Student: The target is a sugar 3,4-ketoisomerase QdtA cupin domain-containing protein from Hymenobacter.

Target sequence: MSMFINHESVQGKFEVIDSFAIPRRKEFYLIGLITEGLIQEGWHAHIPLNGSLTLAVKIERVEYVLKAQQEYPVLVIAAQDEELDLLLSLSVGSEQVIISTEGAE

Starting minibinder: KKRYELLALPRYKDGKITVRILVKDEDGKIVAFIELDDSDLNFDPDTGTFSFTVSFNDDDDPDVTITVYGVFTFDPKTGKLKWKELSYEVDDDD

Structure prediction before any mutation:
């Protein structure tokens, strides 16, 4: 888990509107809107936890989903076992996620 | 009748089209997941569109059948898909 985001590495902001998992593919999905800057495969999403803690996860790829007749970008994250359970338990929705070039640190 | 939300994720990779369809119930729980490939798609050369019809059951309520209809176009130059239709019908066999 990361407690810090290096502001110099920040490339964008992503407002999450929905999330889900496909456990048999070991993947977790964040559906949202790019509210600032850019998102890119290989960069990191910093997902808020309780308090001031964030979980930094690598963006394995960017896909697009049709949801409610609208297309949205989707951040695809590789996750399995305990990490997948953690991501699911966060019930990520209506959250602002910082996108940066750096992971935990 | 039960209400559902569809999520459709088309993808083009290695010359193949796949479409993943997830179905959420009213509580936001994923109750169905299906993955379609090229063999599941019907292509209409007159309109340049791909289409599919697929039926499956709600995992939590097997008496409920969900039928999903989809139509999209695909641009091989850009690898992008554009949806024309994504809809569903519910049949609760009693």
């Amino acid at each position: 888990m990361s407690m810090f985001i290096n502001h110099e590495s920040v490339q964008g902001k992503f407002e999450v509107i929905d999330s889900f998992a496909i456990p048999r593919r070991k993947e977790f999905y964040l559906i949202g809107l790019i509210t600032e800057g850019l998102i890119q495969e290989g960069w990191h999403a910093h997902i808020p936890l309780n308090g001031s803690l964030t979980l930094a996860v690598k963006i394995e790829r960017v896909e697009y989903v049709l949801k409610a007749q609208q297309e949205y970008p989707v951040l695809v994250i590789a996750a399995q076992d305990e990490e997948l359970d953690l991501l699911l338990s966060l019930s990520v929705g209506s959250e602002q996620v910082i996108i940066s070039t750096e992971g935990a640190e | 009748k039960k209400r559902y939300e569809l999520l459709a994720l088309p993808r083009y990779k290695d010359g193949k089209i796949t479409v993943r369809i997830l179905v959420k119930d009213e509580d936001g729980k994923i109750v169905a997941f299906i993955e379609l490939d090229d063999s599941d798609l019907n292509f209409d050369p007159d309109t340049g569109t791909f289409s599919f019809t697929v039926s499956f059951n709600d995992d939590d309520d097997p008496d409920v059948t969900i039928t999903v209809y989809g139509v999209f176009t695909f641009d091989p130059k850009t690898g992008k898909l554009k949806w024309k239709e994504l809809s569903y019908e519910v049949d609760d066999d009693d």

Tutor: All structures and binding effects here are computed, not measured, and may be mistaken.

Student: Binder E5 forms a salt bridge with target K67, and binder P10 grazes target Y64. Do E5Q and P10I hurt or help?

Tutor: They hurt predicted binding badly. Q5 keeps only a hydrogen bond to K67, while I10 still grazes Y64. Losing the charge pair or proline's rigidity could be responsible.

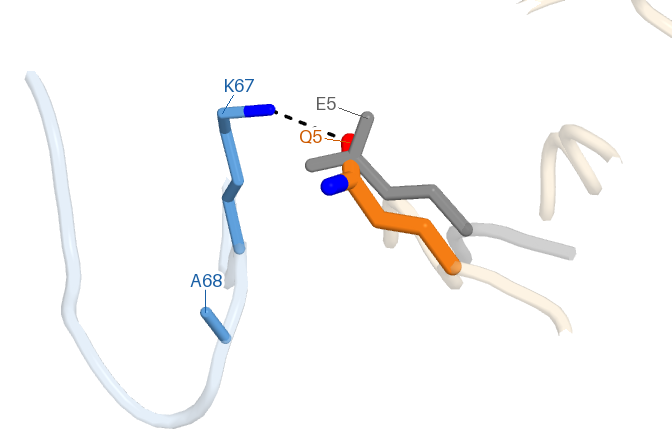
E5Q near target K67 and A68, with the old side chain gray, the new one orange and target residues blue. Dashes in these pictures mark polar contacts in a single prediction; the text goes by what most predictions agree on, which may be fewer bonds.

Student: Would I regret A8L, L9I and L22V? A8 makes a backbone hydrogen bond with target L66, L9 packs against target F20, Y29 and V65, and L22 against target F20 and I22.

Tutor: No, predicted binding improves, and this becomes the parent. L8 keeps the backbone bond, I9 trades F20 for E63, and V22 retains F20. Beta-branched isoleucine and valine may steady their strands, though no mutation can be credited alone.

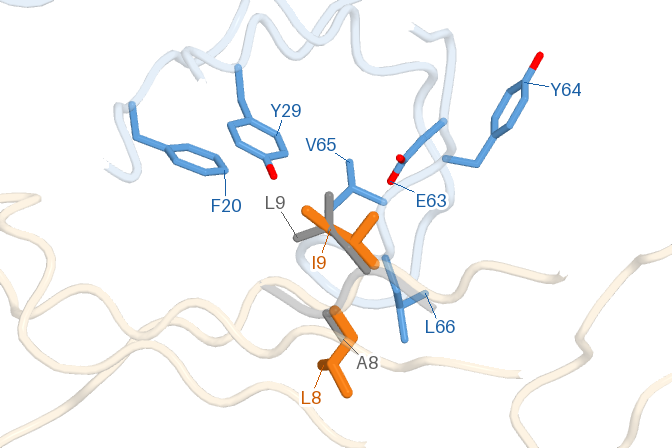
L9I and A8L near target F20, Y29 and E63 to L66.

Student: Which direction does binding move with I9R, R20Y and F33Q? I9 rests on target Y29, E63 and V65. R20 bridges to target E27 and E63 and hydrogen-bonds to Y29. F33 lies against target I22, R24 and R25.

Tutor: Sharply downward in the prediction, with no reliable docking. Making hydrophobic contacts polar while removing salt bridges probably costs too much.

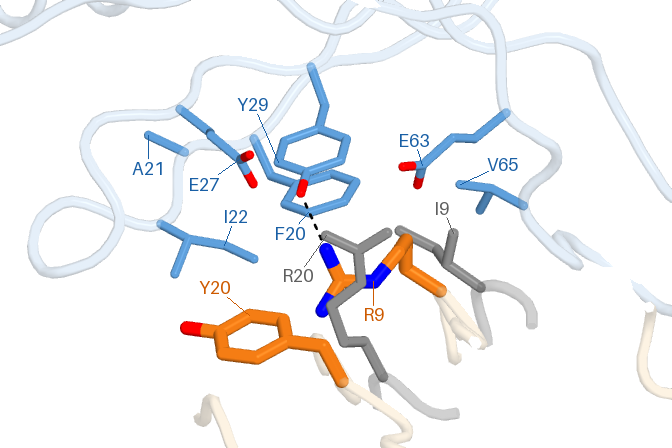
I9R and R20Y near target F20, E27, Y29 and E63.

Student: Binder V22 and loop residue I30 both touch target F20. Do V22M and I30F hurt or help?

Tutor: They hurt considerably in the model. Both replacements reach F20, but binder L7 loses it, so the larger side chains may crowd that ring.

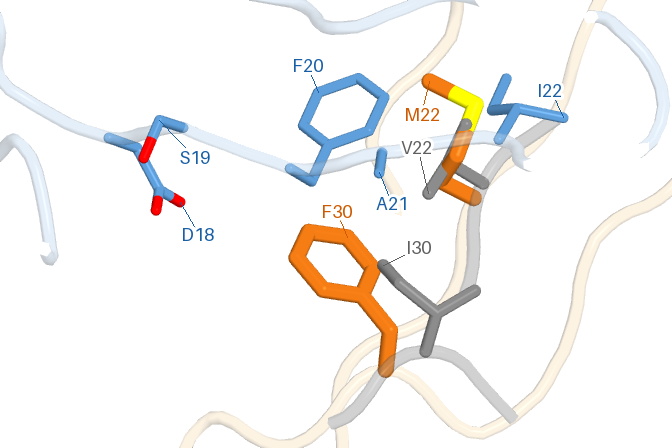
I30F and V22M near target D18 to I22.

Student: Would I regret ordering I9E, P10Y and F33L? I9 sits against target Y29, E63 and V65, P10 skims Y64, and F33 covers the target's I22, R24 and R25.

Tutor: Probably. Predicted binding is far worse, and no convincing complex forms. Glutamate at 9 would face the negative E63 and a hydrophobic patch, one plausible cause.

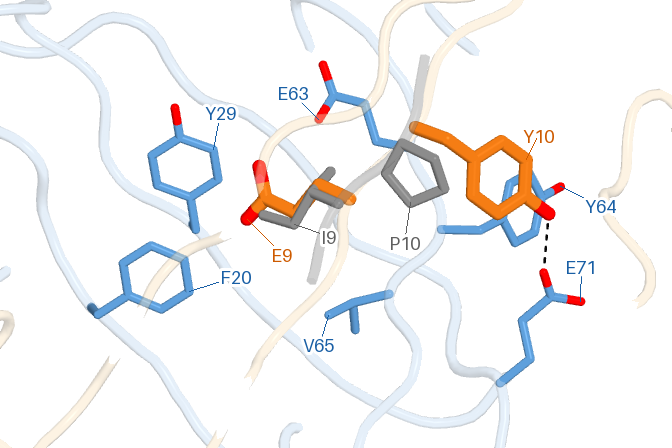
I9E and P10Y near target Y29 and E63 to V65.

Student: Where does binding go with E5W and R20W? E5 pairs with target K67, and R20 with target E27 and E63.

Tutor: Steeply downward, the model says, leaving the binder's placement uncertain. Tryptophans are bulky and cannot replace salt bridges, which may explain it.

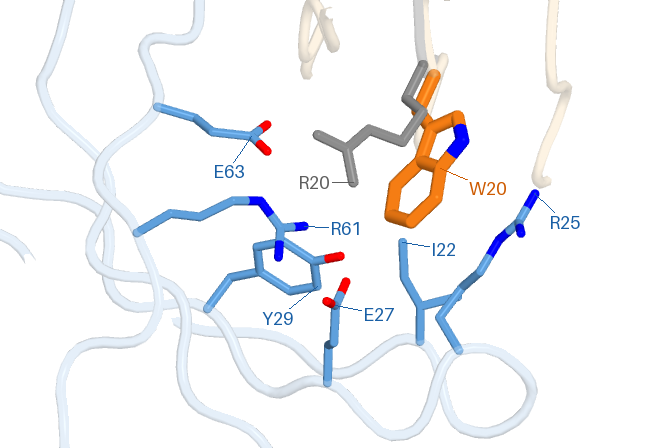
R20W near target R25, E27, Y29 and E63.

Student: Do L7Y, F33L and W83V hurt or help? L7 contacts target F20 and K67, F33 spans target I22, R24 and R25, and W83 leans on target L66.

Tutor: They hurt predicted binding greatly. Y7 adds target I31, V65 and a hydrogen bond to D18, and V83 still meets L66. But L33 keeps only I22, so losing the ring against the arginines may outweigh those gains.

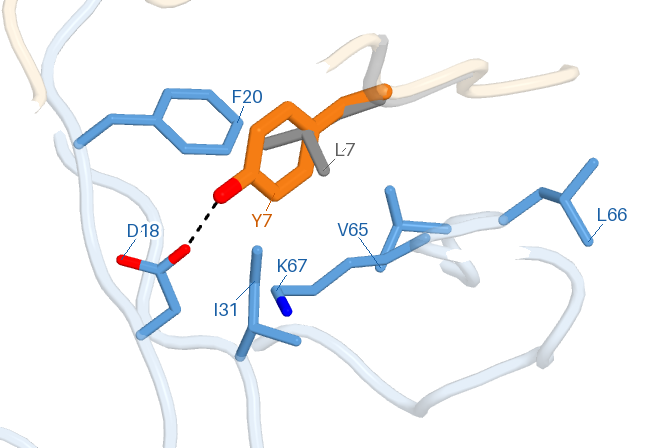
L7Y near target D18, F20, I31, V65 and K67.

Student: Would I regret I30K with W83N? I30 touches target F20, and W83 target L66.

Tutor: Probably, as predicted binding weakens. K30 shifts to target I22, and N83 has no lasting partner. Polar side chains likely cover F20 and L66 poorly.

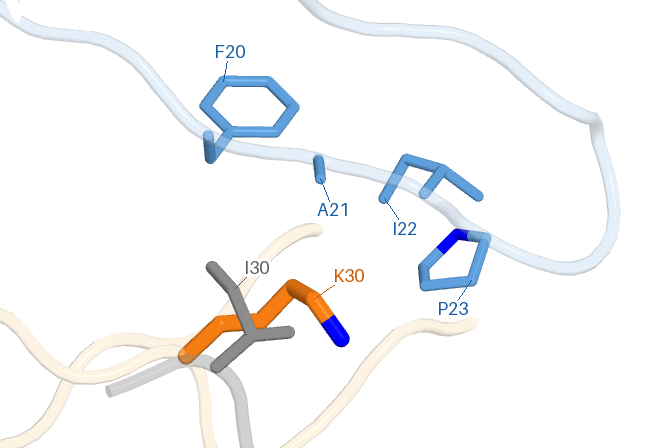
I30K near target F20 to P23.

Student: Which way does binding move with L8V and E35V? L8's backbone bonds to target L66, and E35 pairs with target R25.

Tutor: Downward, by prediction. V8 preserves the backbone bond, but V35 loses R25, and binder R20 lets go of target E27 and Y29. The thinner polar network is a likely cause.

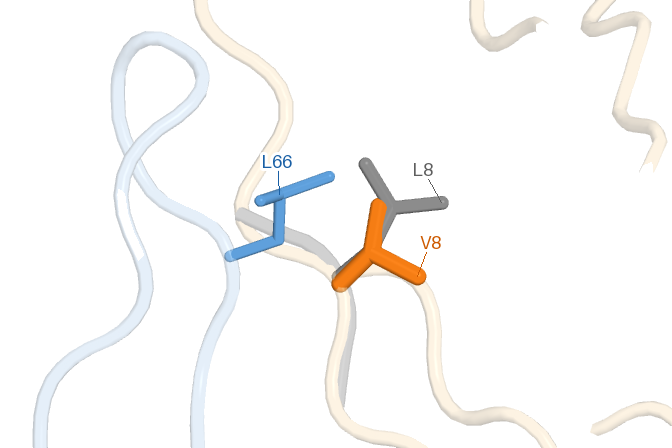
L8V beside target L66.

Student: Do L6W, R20I and F33E hurt or help? L6 brushes target L66 and K67, R20 engages target E27, Y29 and E63, and F33 packs against target I22, R24 and R25.

Tutor: They hurt heavily in the prediction. W6 remains peripheral, I20 only packs on R25, and E33 forms salt bridges with R24 and R25. Those apparently cannot make up for the lost arginine and aromatic ring.

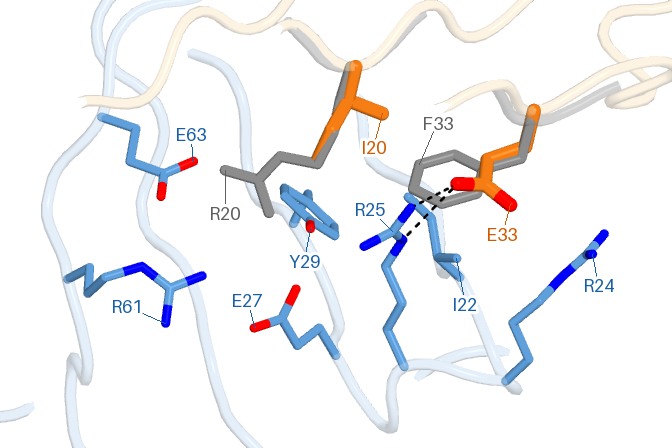
R20I and F33E near target R24, R25, E27 and E63.

Student: Would I regret F33D with L81K? F33 lies on target I22, R24 and R25, while L81 hardly reaches target E71.

Tutor: Probably; predicted binding falls a long way. D33 touches I22 and bridges to R24, K81 stays marginal, and binder R20 loses target E63. Position 33 seems to need broad packing more than opposite charge, though L81K may contribute.

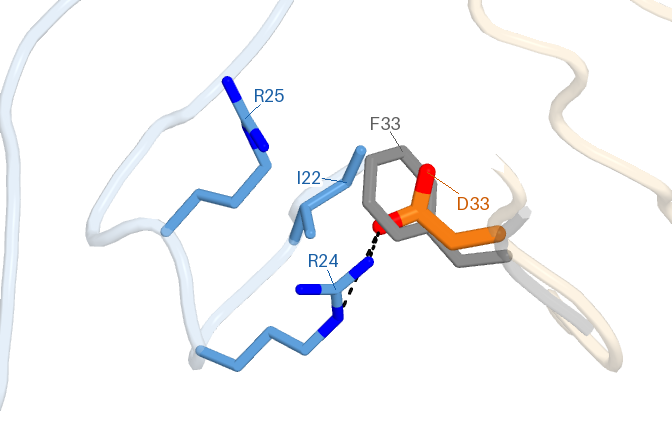
F33D near target I22, R24 and R25.

Student: Where does binding go with L6E, L8H and E35M? L6 skims target L66 and K67, L8 is backbone-bonded to L66, and E35 bridges to target R25.

Tutor: Far downward in the model, with no dependable binding position. Methionine cannot pair with R25, and polar replacements may unsettle the first strand.

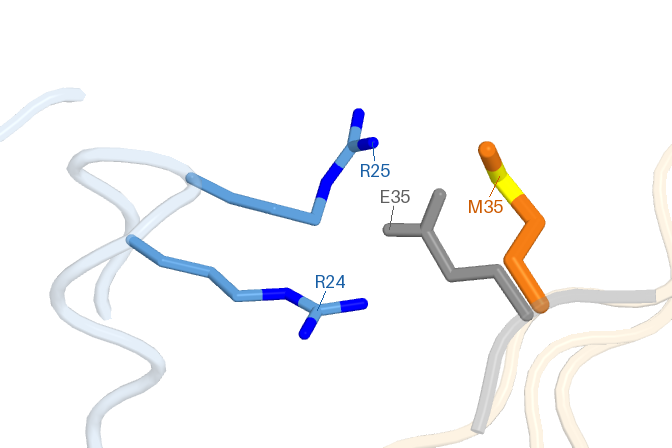
E35M laid onto the parent's pose, near target R24 and R25.

Student: Do E5I, R20I and W83Y hurt or help? E5 pairs with target K67, R20 with target E27 and E63, and W83 touches target L66.

Tutor: They hurt severely, and the prediction finds no trustworthy arrangement. As with the tryptophans, removing the charges at 5 and 20 is the likely trouble.

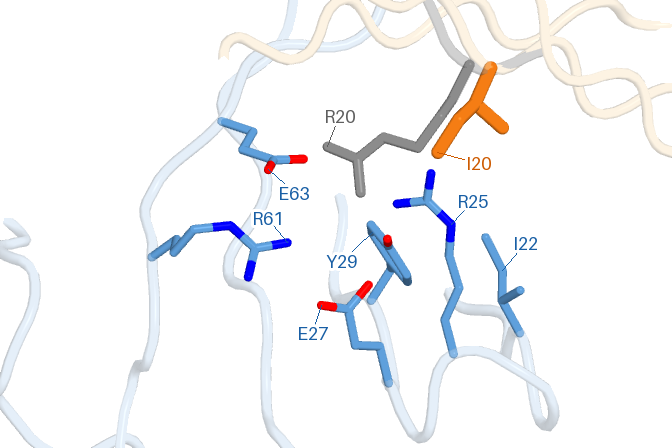
R20I near target E27, Y29 and E63.

Student: Would I regret F43Y with L86V? F43 has no stable target contact, and L86 only just reaches target L66.

Tutor: No, predicted binding improves, making this the new parent. V86 and binder L8 now pack on L66, and binder L7 regains target V65, suggesting a snugger fit. Y43 makes no steady contact, so any effect it has is probably indirect.

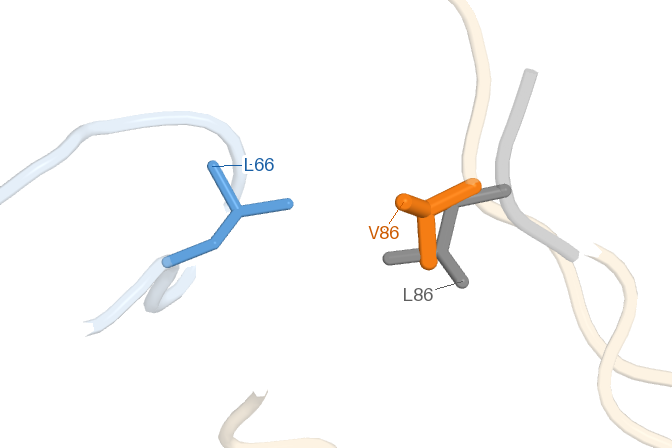
L86V beside target L66.

Student: Which direction does binding move with L8Y, R20I and L81K? L8 bonds to and packs against target L66, R20 meets target R25 and bridges to E63, and L81 grazes target E71.

Tutor: Downward, as modelled. Y8 keeps its hold on L66 and K81 remains peripheral, but I20 scarcely touches the target. The missing E63 salt bridge is the most visible suspect.

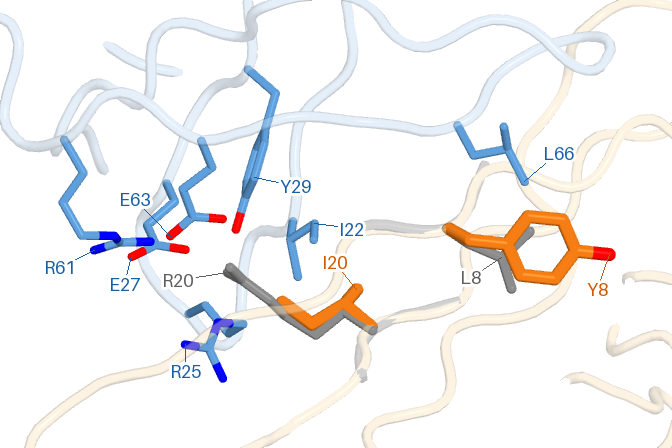
R20I and L8Y near target R25, E63 and L66.

Student: Do P10A, L81F and W83F hurt or help? P10 brushes target Y64, L81 brushes E71, and W83 rests on L66.

Tutor: They hurt predicted binding. The replacements keep the same partners, but binder L7 loses its packing on target V65, L8 on L66, and R20 on R25. The contacts don't reveal which mutation causes this loosening.

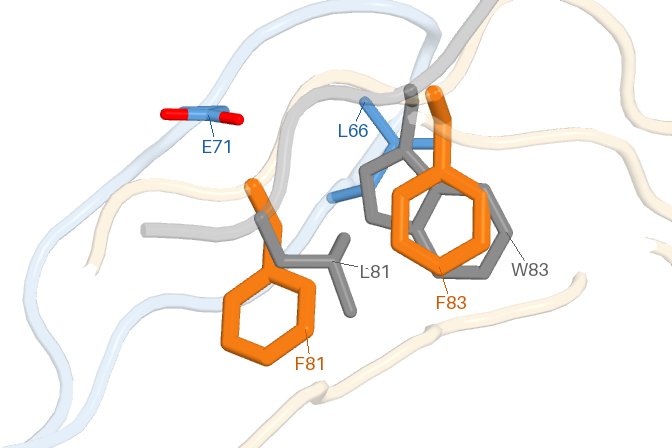
W83F and L81F near target L66 and E71.

Student: Which design is best overall?

Tutor: The one carrying A8L, L9I, L22V, F43Y and L86V, whose interface is confidently predicted: KKRYELLLIPRYKDGKITVRIVVKDEDGKIVAFIELDDSDLNYDPDTGTFSFTVSFNDDDDPDVTITVYGVFTFDPKTGKLKWKEVSYEVDDDD

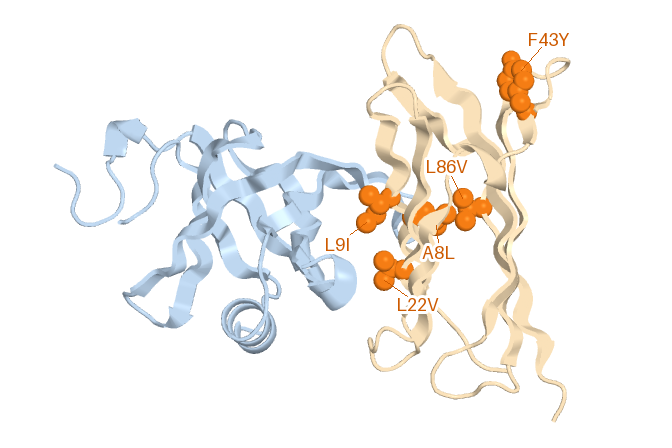
The final complex, with the target pale blue, the binder pale orange and side chains changed from the start as orange spheres.

Student: What does this target want from a binder?

Tutor: The predictions favor a strand whose backbone bonds to target L66 at position 8, with hydrophobic packing around it. Binder L8, W83 and V86 cover L66, while L7 and I9 meet target V65. Modest aliphatic side chains at 7, 22 and 30 suit target F20, and phenylalanine at 33 suits target I22, R24 and R25.

They also favor keeping the charge pairs: binder E5 with target K67, K24 with D18, E35 with R25, and R11 and R20 with E63. Avoid neutralizing 5, 20 or 35, charging 9 or 30, adding bulk around target F20, or swapping F33 for an acid. Since mutations always came in groups, each of these preferences is an inference.